A binder at this site had to accommodate a cluster of positive charges, on long, flexible lysine and arginine side chains, beside a short loop and a strand edge offering backbone and nonpolar surface. The target was the signal recognition particle 19 kDa protein from Methanomicrobiales, and the binder was a nanobody, numbered sequentially rather than by an antibody scheme. All structures and binding changes were computed, and none was confirmed by measurement.

Target sequence: MAAGECIIYPCYFNAAYSRAEGRRVPRSIGVKAPVLTDLERALKKSGIPFRAEDKHHPAHWTRREGRLVVEWKEKKELLIRKVAQRLEARK

Starting nanobody: QVQLVESGGGLVQTGDSLRLSCAASGRTSSINEMGWFRQAPGKERELVAAIDWSDGDPYYADFAKGRFTISRDNAKNMLYLRMSSLKPEDTAVYYCAASTSKTWNLDPSNFAYWGQGTQVTVSS

Predicted starting complex, target first:
């Protein structure tokens, strides 16, 4: 992984998943059935650079949910929190 | 290569509306993102609005929210900026820009193609 980049997956934010299945946020903050475009929109609205890749989370190798490579220089947990906040604010 | 030509600028009064147009030509199938930037004398070029070329999803700078609307016509390869409630502070050269990068990034350095600019002057 290149310096200043990190990877995020839709499963990080899925309230229906266990942490073993890839959830990275508390269930109370997670959302129902997040898809890649939900994450893309959250990043676009936040002004955070990213690109999409057609790859899957290791825990879900049979699913082609995609992932985002995000230009991010701070702690990954902060990025995850920012995205989760944007996903929650959607109506 | 991609070529961009802006039009629609001019001299208007505070409170007026203007619509800027940008015609894209050349290898337009490679465009992933387009945007409007502006530059006032003595200032750095700043983002006004950007749009995802594939789905039309827009982004606006804070000063543009509620007053400006970016839109596109894919069939004609046209990008638009409707500006309303114009203020003297909006006086600048407005540039159309395009990116063929797979990275969504709002920094001017992400945009490889630029038009020559169109002057918008808002008098009090």
């Amino acid at each position: 992984m290149a310096a200043g980049e990190c990877i995020i997956y839709p499963c990080y934010f899925n309230a229906a998943y266990s942490r073993a299945e890839g959830r990275r946020v508390p269930r109370s903050i997670g959302v129902k059935a997040p898809v890649l475009t939900d994450l893309e929109r959250a990043l676009k609205k936040s002004g955070i650079p990213f690109r999409a890749e057609d790859k899957h989370h290791p825990a879900h190798w049979t699913r082609r949910e995609g992932r985002l490579v995000v230009e991010w220089k701070e702690k990954k947990e902060l990025l995850i929190r920012k995205v989760a906040q944007r996903l929650e604010a959607r109506k | 290569q991609v070529q961009l030509v802006e039009s629609g600028g001019g001299l208007v009064q505070t409170g007026d509306s203007l619509r800027l147009s940008c015609a894209a030509s050349g290898r337009t199938s490679s465009i992933n993102e387009m945007g409007w930037f502006r530059q006032a004398p003595g200032k750095e070029r700043e983002l006004v609005a950007a749009i995802d070329w594939s789905d039309g999803d827009p982004y606006y700078a804070d000063f543009a929210k509620g007053r400006f609307t970016i839109s596109r016509d894919n069939a004609k390869n046209m990008l638009y900026l409707r500006m309303s409630s114009l203020k003297p502070e909006d006086t600048a050269v407005y540039y159309c820009a395009a990116s063929t990068s797979k990275t969504w990034n709002l920094d001017p350095s992400n945009f490889a193609y630029w038009g020559q600019g169109t002057q918008v002057t808002v008098s009090s």

The site ran from the target's helical Arg41, Lys44, Lys45 and Ser46, through loop residues Gly47, Ile48 and Pro49, to Phe50, Arg51 and Glu71 on strands. The starting nanobody, the first baseline, faced the helix mainly with CDR2 (Asp52, Asp57, Tyr59) and the loop and strand with CDR3 (Trp104, Asn105).

## Mutant 1

N32H, W104F, P108A and A112D came together. Only Trp104 had steady contacts, lying against target Lys44 and Phe50 and hydrogen-bonding backbone to backbone with Phe50. Against the baseline, predicted binding diminished. No reliable pose emerged, leaving the cause unresolved.

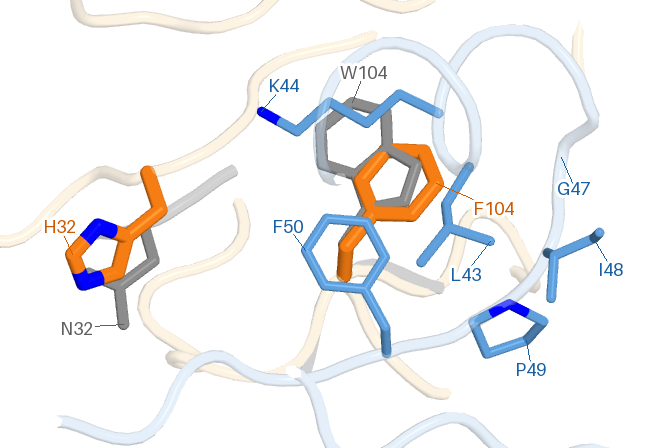
W104F and N32H near target Lys44 and Phe50, with old side chains gray, new ones orange and target residues blue. Throughout, dashed lines are the polar contacts of just the one model drawn; a bond that most other predictions lack is treated as absent in the text.

## Mutant 2

D57L and Y59R altered CDR2, and T103I altered CDR3. Asp57 had formed a salt bridge with target Lys44, Tyr59 had rested on Lys45, and Thr103 had grazed the strand region. The mutations greatly destabilized the modelled complex. The pose was uncertain; removing an acid and adding arginine beside lysines may have been costly.

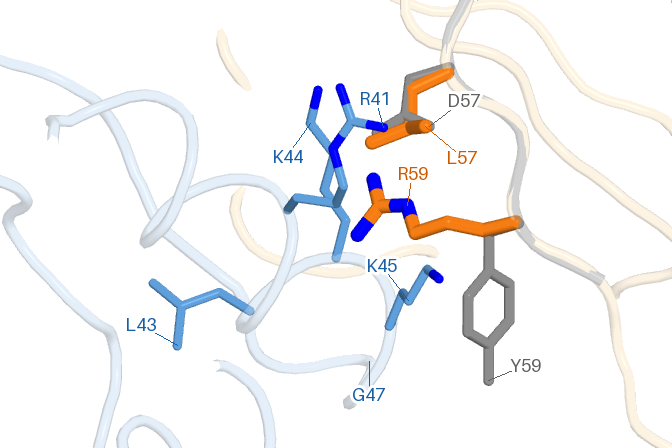
Y59R and D57L, overlaid on the baseline pose near target Lys44 and Lys45.

## Mutant 3

D57R and Y59H replaced the same partners of target Lys44 and Lys45. The model suggested far lower affinity. It found no convincing pose, plausibly because Arg57 brought positive charge to an already positive helix.

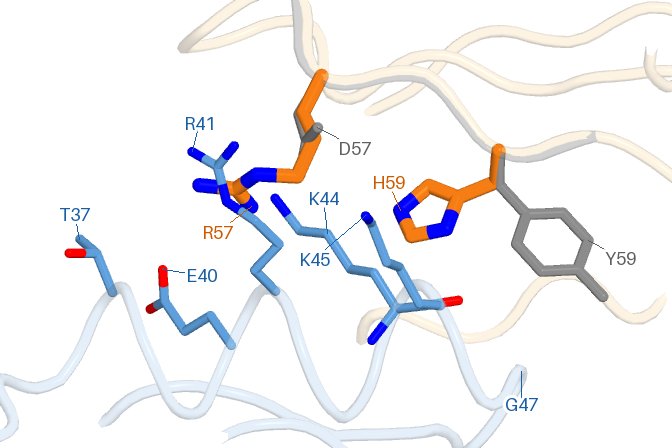
Y59H and D57R, overlaid on the baseline pose near target Arg41, Lys44 and Lys45.

## Mutant 4

D55Q and D57E lengthened two CDR2 side chains. Asp55 had only brushed target Lys44, while Asp57 had paired with it. The predicted effect on binding was favorable, and this became the baseline. Gln55 lay against target Arg41 and hydrogen-bonded to Lys44; Glu57 formed salt bridges with Arg41 and Lys45 and leaned on both lysines. Extra reach probably engaged more of the helix.

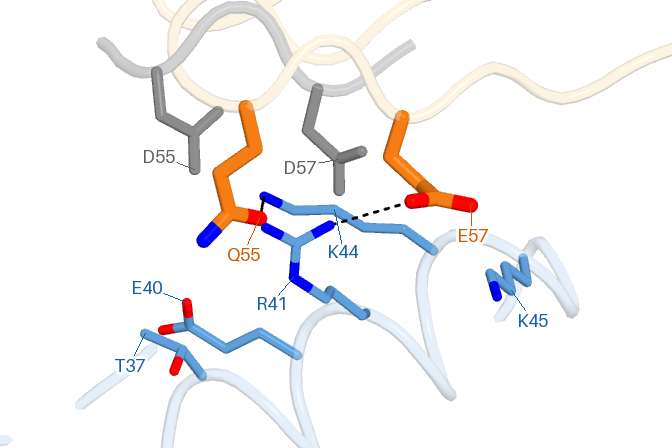
D57E and D55Q beside target Arg41, Lys44 and Lys45.

## Mutant 5

W104L and L106V shrank two CDR3 residues. Trp104 had covered target Lys44, Ile48 and Phe50, and Leu106 had touched Gly47. The baseline was predicted to remain much the better binder. The mutant could not be placed reliably; leucine perhaps could not replace a broad, flat ring.

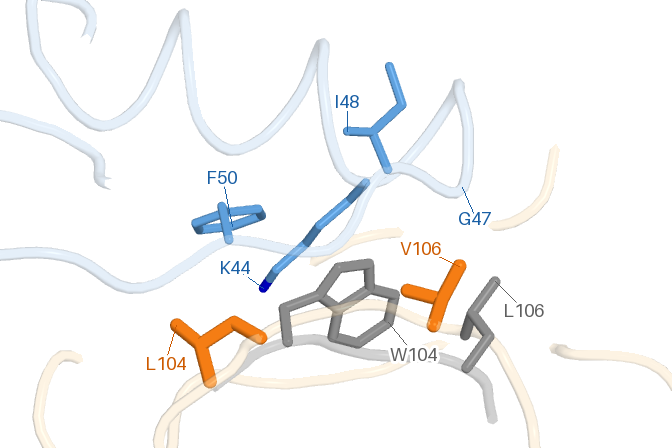
W104L and L106V near target Lys44, Gly47, Ile48 and Phe50.

## Mutant 6

E57K, Y59I, T103H and N105F spanned both loops. Glu57 had bridged target Arg41 and Lys45, Tyr59 had covered Lys45 and Gly47, Thr103 had skimmed the strands, and Asn105 had met Pro49. The computed verdict was strongly destabilizing. With no dependable pose, charge reversal at 57 was a likely but unproven contributor.

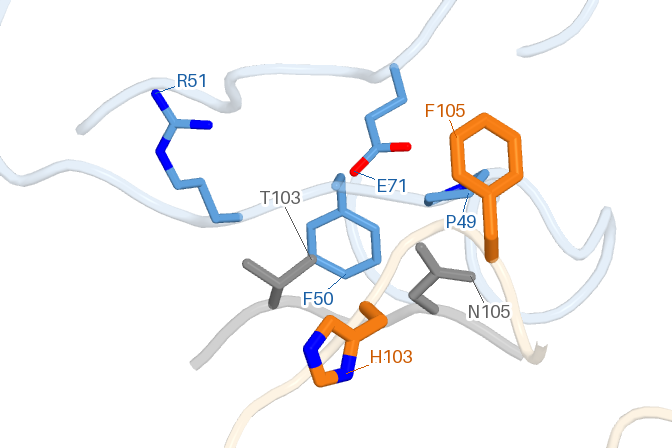
N105F and T103H, overlaid on the baseline pose near target Pro49, Arg51 and Glu71.

## Mutant 7

Q55D, E57L and W104F changed the residues contacting, respectively, target Arg41 and Lys44; Arg41 and both lysines; and Lys44, Ile48 and Phe50. Predicted binding improved, making this the baseline.

Asp55 formed a salt bridge with target Arg41, while Leu57 lay along Arg41, Lys44 and Lys45, whose hydrocarbon stems can suit a nonpolar partner. Phe104 kept the backbone bond and added target Gly47. Binder Glu33 gained a salt bridge to Lys44, though Asp52 lost its packing there. Leu57 and Phe104 had each appeared in losing mutants, so context evidently mattered.

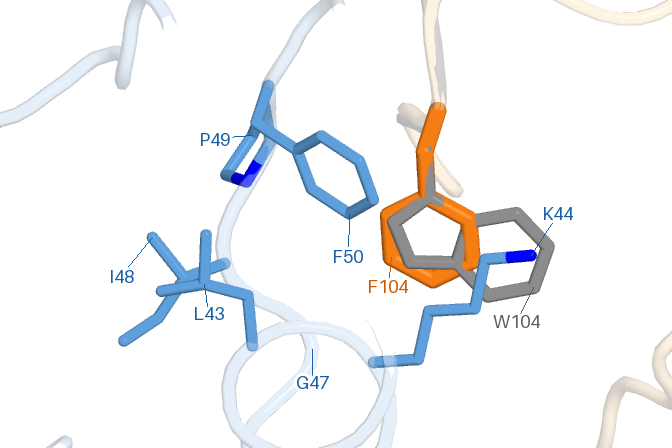
W104F beside target Lys44, Gly47, Ile48 and Phe50.

## Mutant 8

L57Y, T103L, F104M and L106G were combined. Leu57 had lain on the target helix and Phe104 across Lys44 to Phe50; Thr103 and Leu106 had made only glancing contact. The modelled complex was greatly destabilized. No clear pose remained, and losing the ring at 104 was one possible reason.

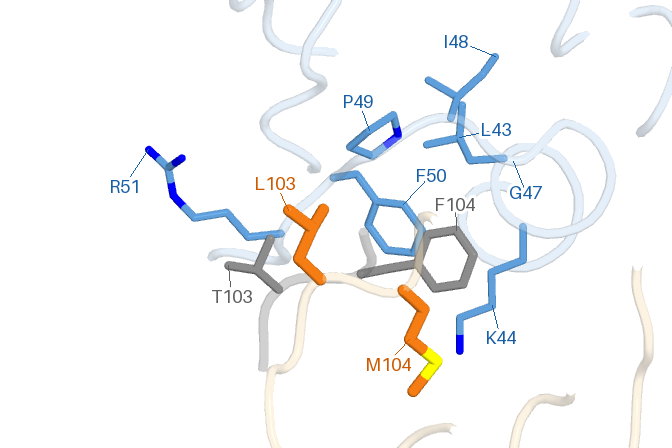
F104M and T103L, overlaid on the baseline pose near target Lys44, Phe50 and Arg51.

## Mutant 9

E33L, L57D and T100V replaced CDR1's salt bridge to target Lys44, the leucine on the helix, and a threonine without steady contact. The model put affinity far lower. Asp57 paired with target Arg41, but Leu33 and Val100 held no steady contacts. Binder Tyr59 gained Lys44 while losing Ser46 and Gly47, and Phe104 also lost Gly47. The new ion pair apparently could not offset these losses.

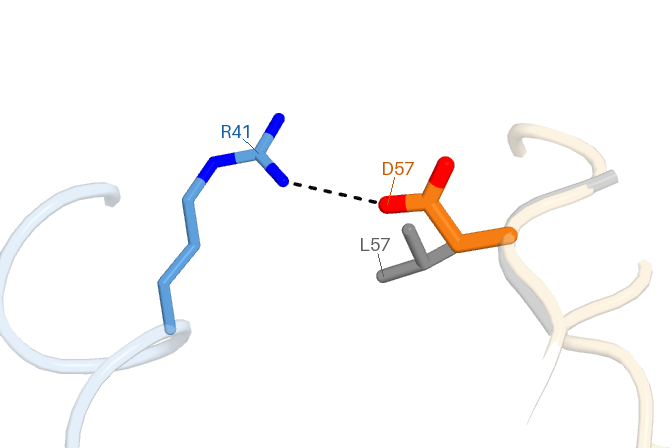
L57D beside target Arg41, with the old binder overlaid on the new pose.

## Mutant 10

D52G, L57I, Y59K and N105I changed Asp52's salt bridge to target Lys44, Leu57's helix packing, Tyr59's cover of Lys45 to Gly47, and Asn105's contact with Pro49. The predicted effect was severely detrimental. The pose was unresolved; losing an acid while gaining a lysine probably worsened the charge match.

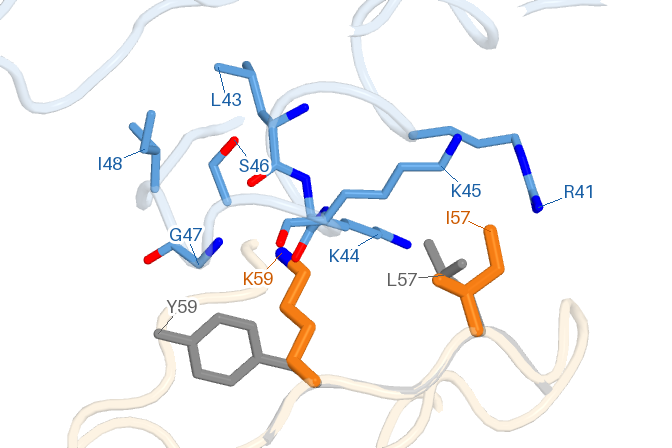
Y59K and L57I, overlaid on the baseline pose near target Arg41, Lys44 and Lys45.

## Mutant 11

D55N, L57E, Y59L and L106I came next. Asp55 had paired with target Arg41, Leu57 and Tyr59 had covered the helix end, and Leu106 had grazed Gly47. The baseline was expected to stay far ahead. Glu57 contacted and bridged target Arg41, but Asn55 only brushed it, Leu59 scarcely reached Lys44, and Ile106 lacked steady contact. Lost packing around Lys45 likely mattered.

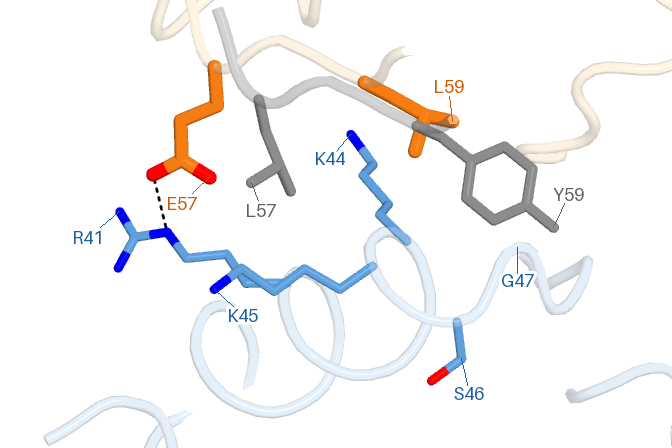
L57E and Y59L near target Arg41, Lys44 and Lys45.

## Mutant 12

Y59G and F104L removed the rings lying on target Lys45 to Gly47 and on Lys44, Gly47, Ile48 and Phe50. The computed verdict was heavily destabilizing. No trustworthy pose appeared, consistent with a need for broad aromatic surfaces.

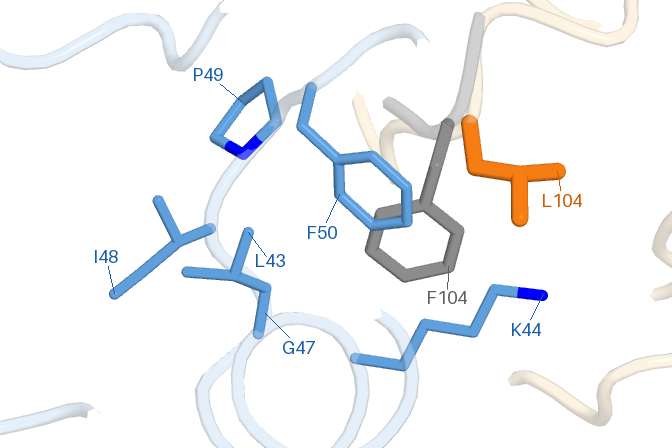
F104L, overlaid on the baseline pose near target Lys44, Ile48 and Phe50.

## Mutant 13

Y59F, T103F, F104Y and N105K altered those same rings, the threonine skimming target Phe50 and Arg51, and the asparagine on Pro49. Predicted binding improved, and this became the baseline.

Phe59 preserved the tyrosine's contacts, and Phe103 settled against target Arg51. Tyr104 kept its packing and backbone bond while adding a hydrogen bond to the target's Lys44 backbone. Lys105 retained Pro49 and formed a salt bridge with Glu71. The interface probably benefited from extending onto the strands, though no single mutation could be credited.

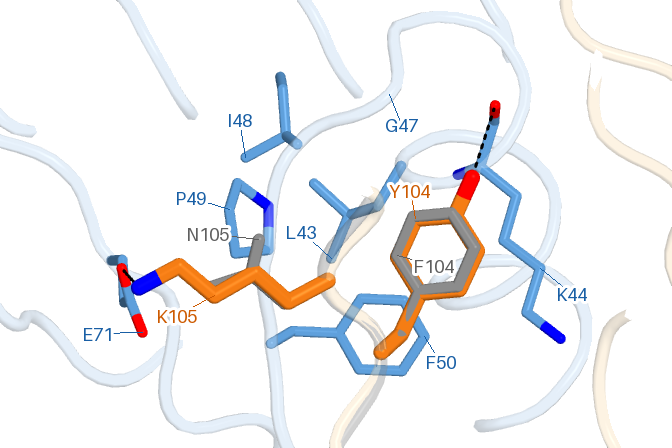
F104Y and N105K beside target Lys44, Pro49, Phe50 and Glu71.

## Mutant 14

D52L, D55N and Y104N replaced the acids paired with target Lys44 and Arg41, and the ring spanning Lys44 to Phe50. The modelled complex was sharply destabilized. Its pose was unreliable, plausibly because charge pairing and aromatic packing were removed together.

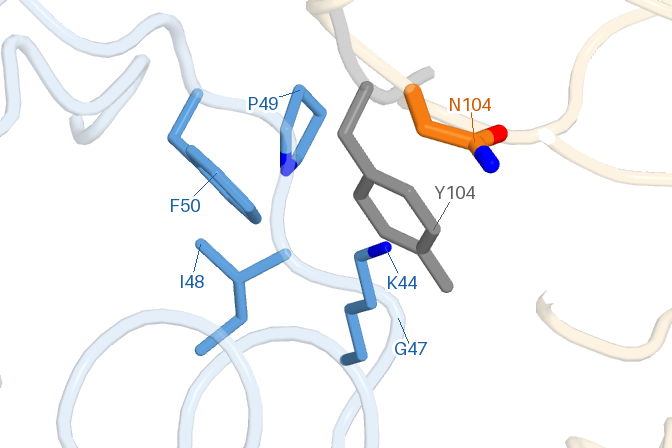
Y104N, overlaid on the baseline pose near target Lys44, Ile48 and Phe50.

## Mutant 15

E33L, F59Y and Y104F changed an acid paired with target Lys44, the ring over Lys45 to Gly47, and the tyrosine bonded to Lys44's backbone. The model suggested much lower affinity and gave no firm pose. Tyr59 and Phe104 had served together earlier, so suspicion fell on E33L, also present in mutant 9 but never tested alone.

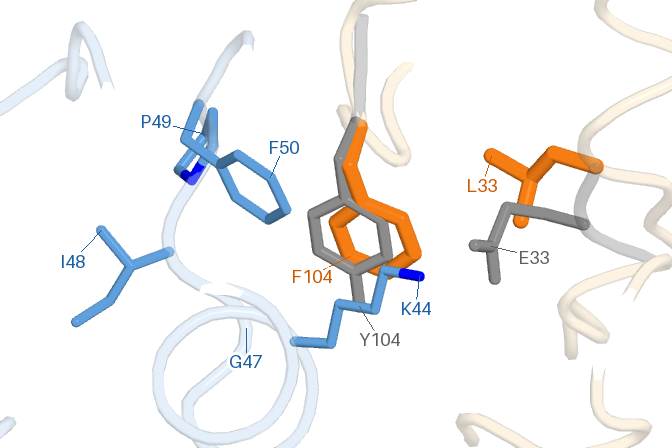
Y104F and E33L near target Lys44 and Phe50.

## Mutant 16

L57N and K105R changed the leucine on target Arg41 and Lys45 and the lysine on Pro49 and Glu71. The predicted effect was strongly detrimental, with no settled pose. Arginine preserved the charge, so lost nonpolar packing at 57 or a poorer fit at 105 could have been responsible.

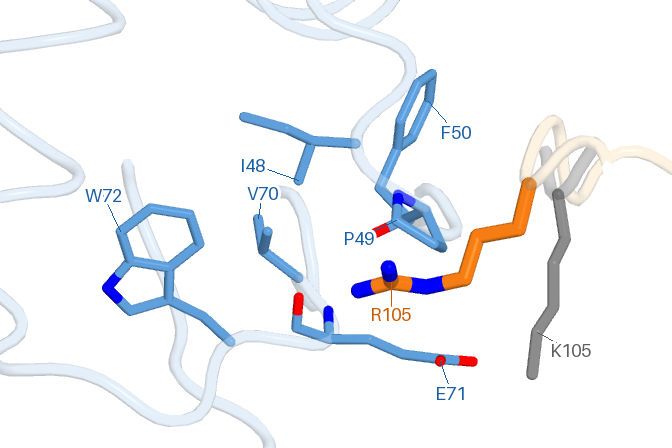
K105R, overlaid on the baseline pose near target Pro49 and Glu71.

## What the predictions favored

Mutant 13 was the best design, predicted to bind far better than the start, with a moderately confident interface.

Final sequence: QVQLVESGGGLVQTGDSLRLSCAASGRTSSINEMGWFRQAPGKERELVAAIDWSDGLPFYADFAKGRFTISRDNAKNMLYLRMSSLKPEDTAVYYCAASTSKFYKLDPSNFAYWGQGTQVTVSS

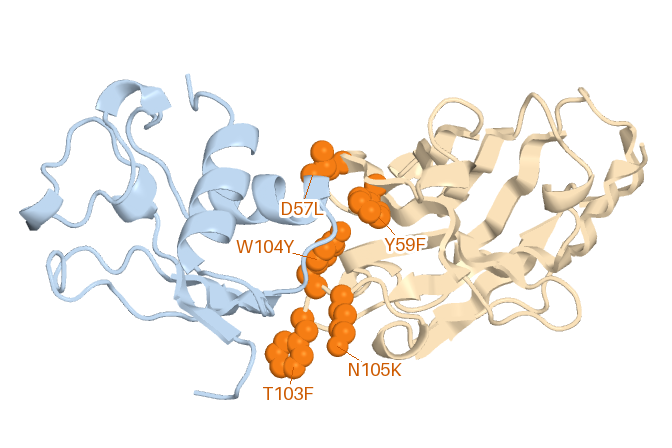
The final complex, with the target pale blue, the binder pale orange and side chains differing from the start as orange spheres.

The predictions favored acids facing the basic helix: binder Glu33 and Asp52 for target Lys44, and Asp55 for Arg41. With those in place, leucine suited 57, against the stems of Arg41 and Lys45. Position 59 favored phenylalanine or tyrosine over target Lys45 to Gly47, and 104 an aromatic ring, tyrosine in the best design, with its backbone bonded to Phe50. On the strands, Phe103 met target Arg51 and Lys105 met Glu71.

Since mutations always came in groups, these preferences remained inferences. They argued against positive charge at 57 or 59, removing the acids at 33 or 52, and non-aromatic side chains at 59 or 104.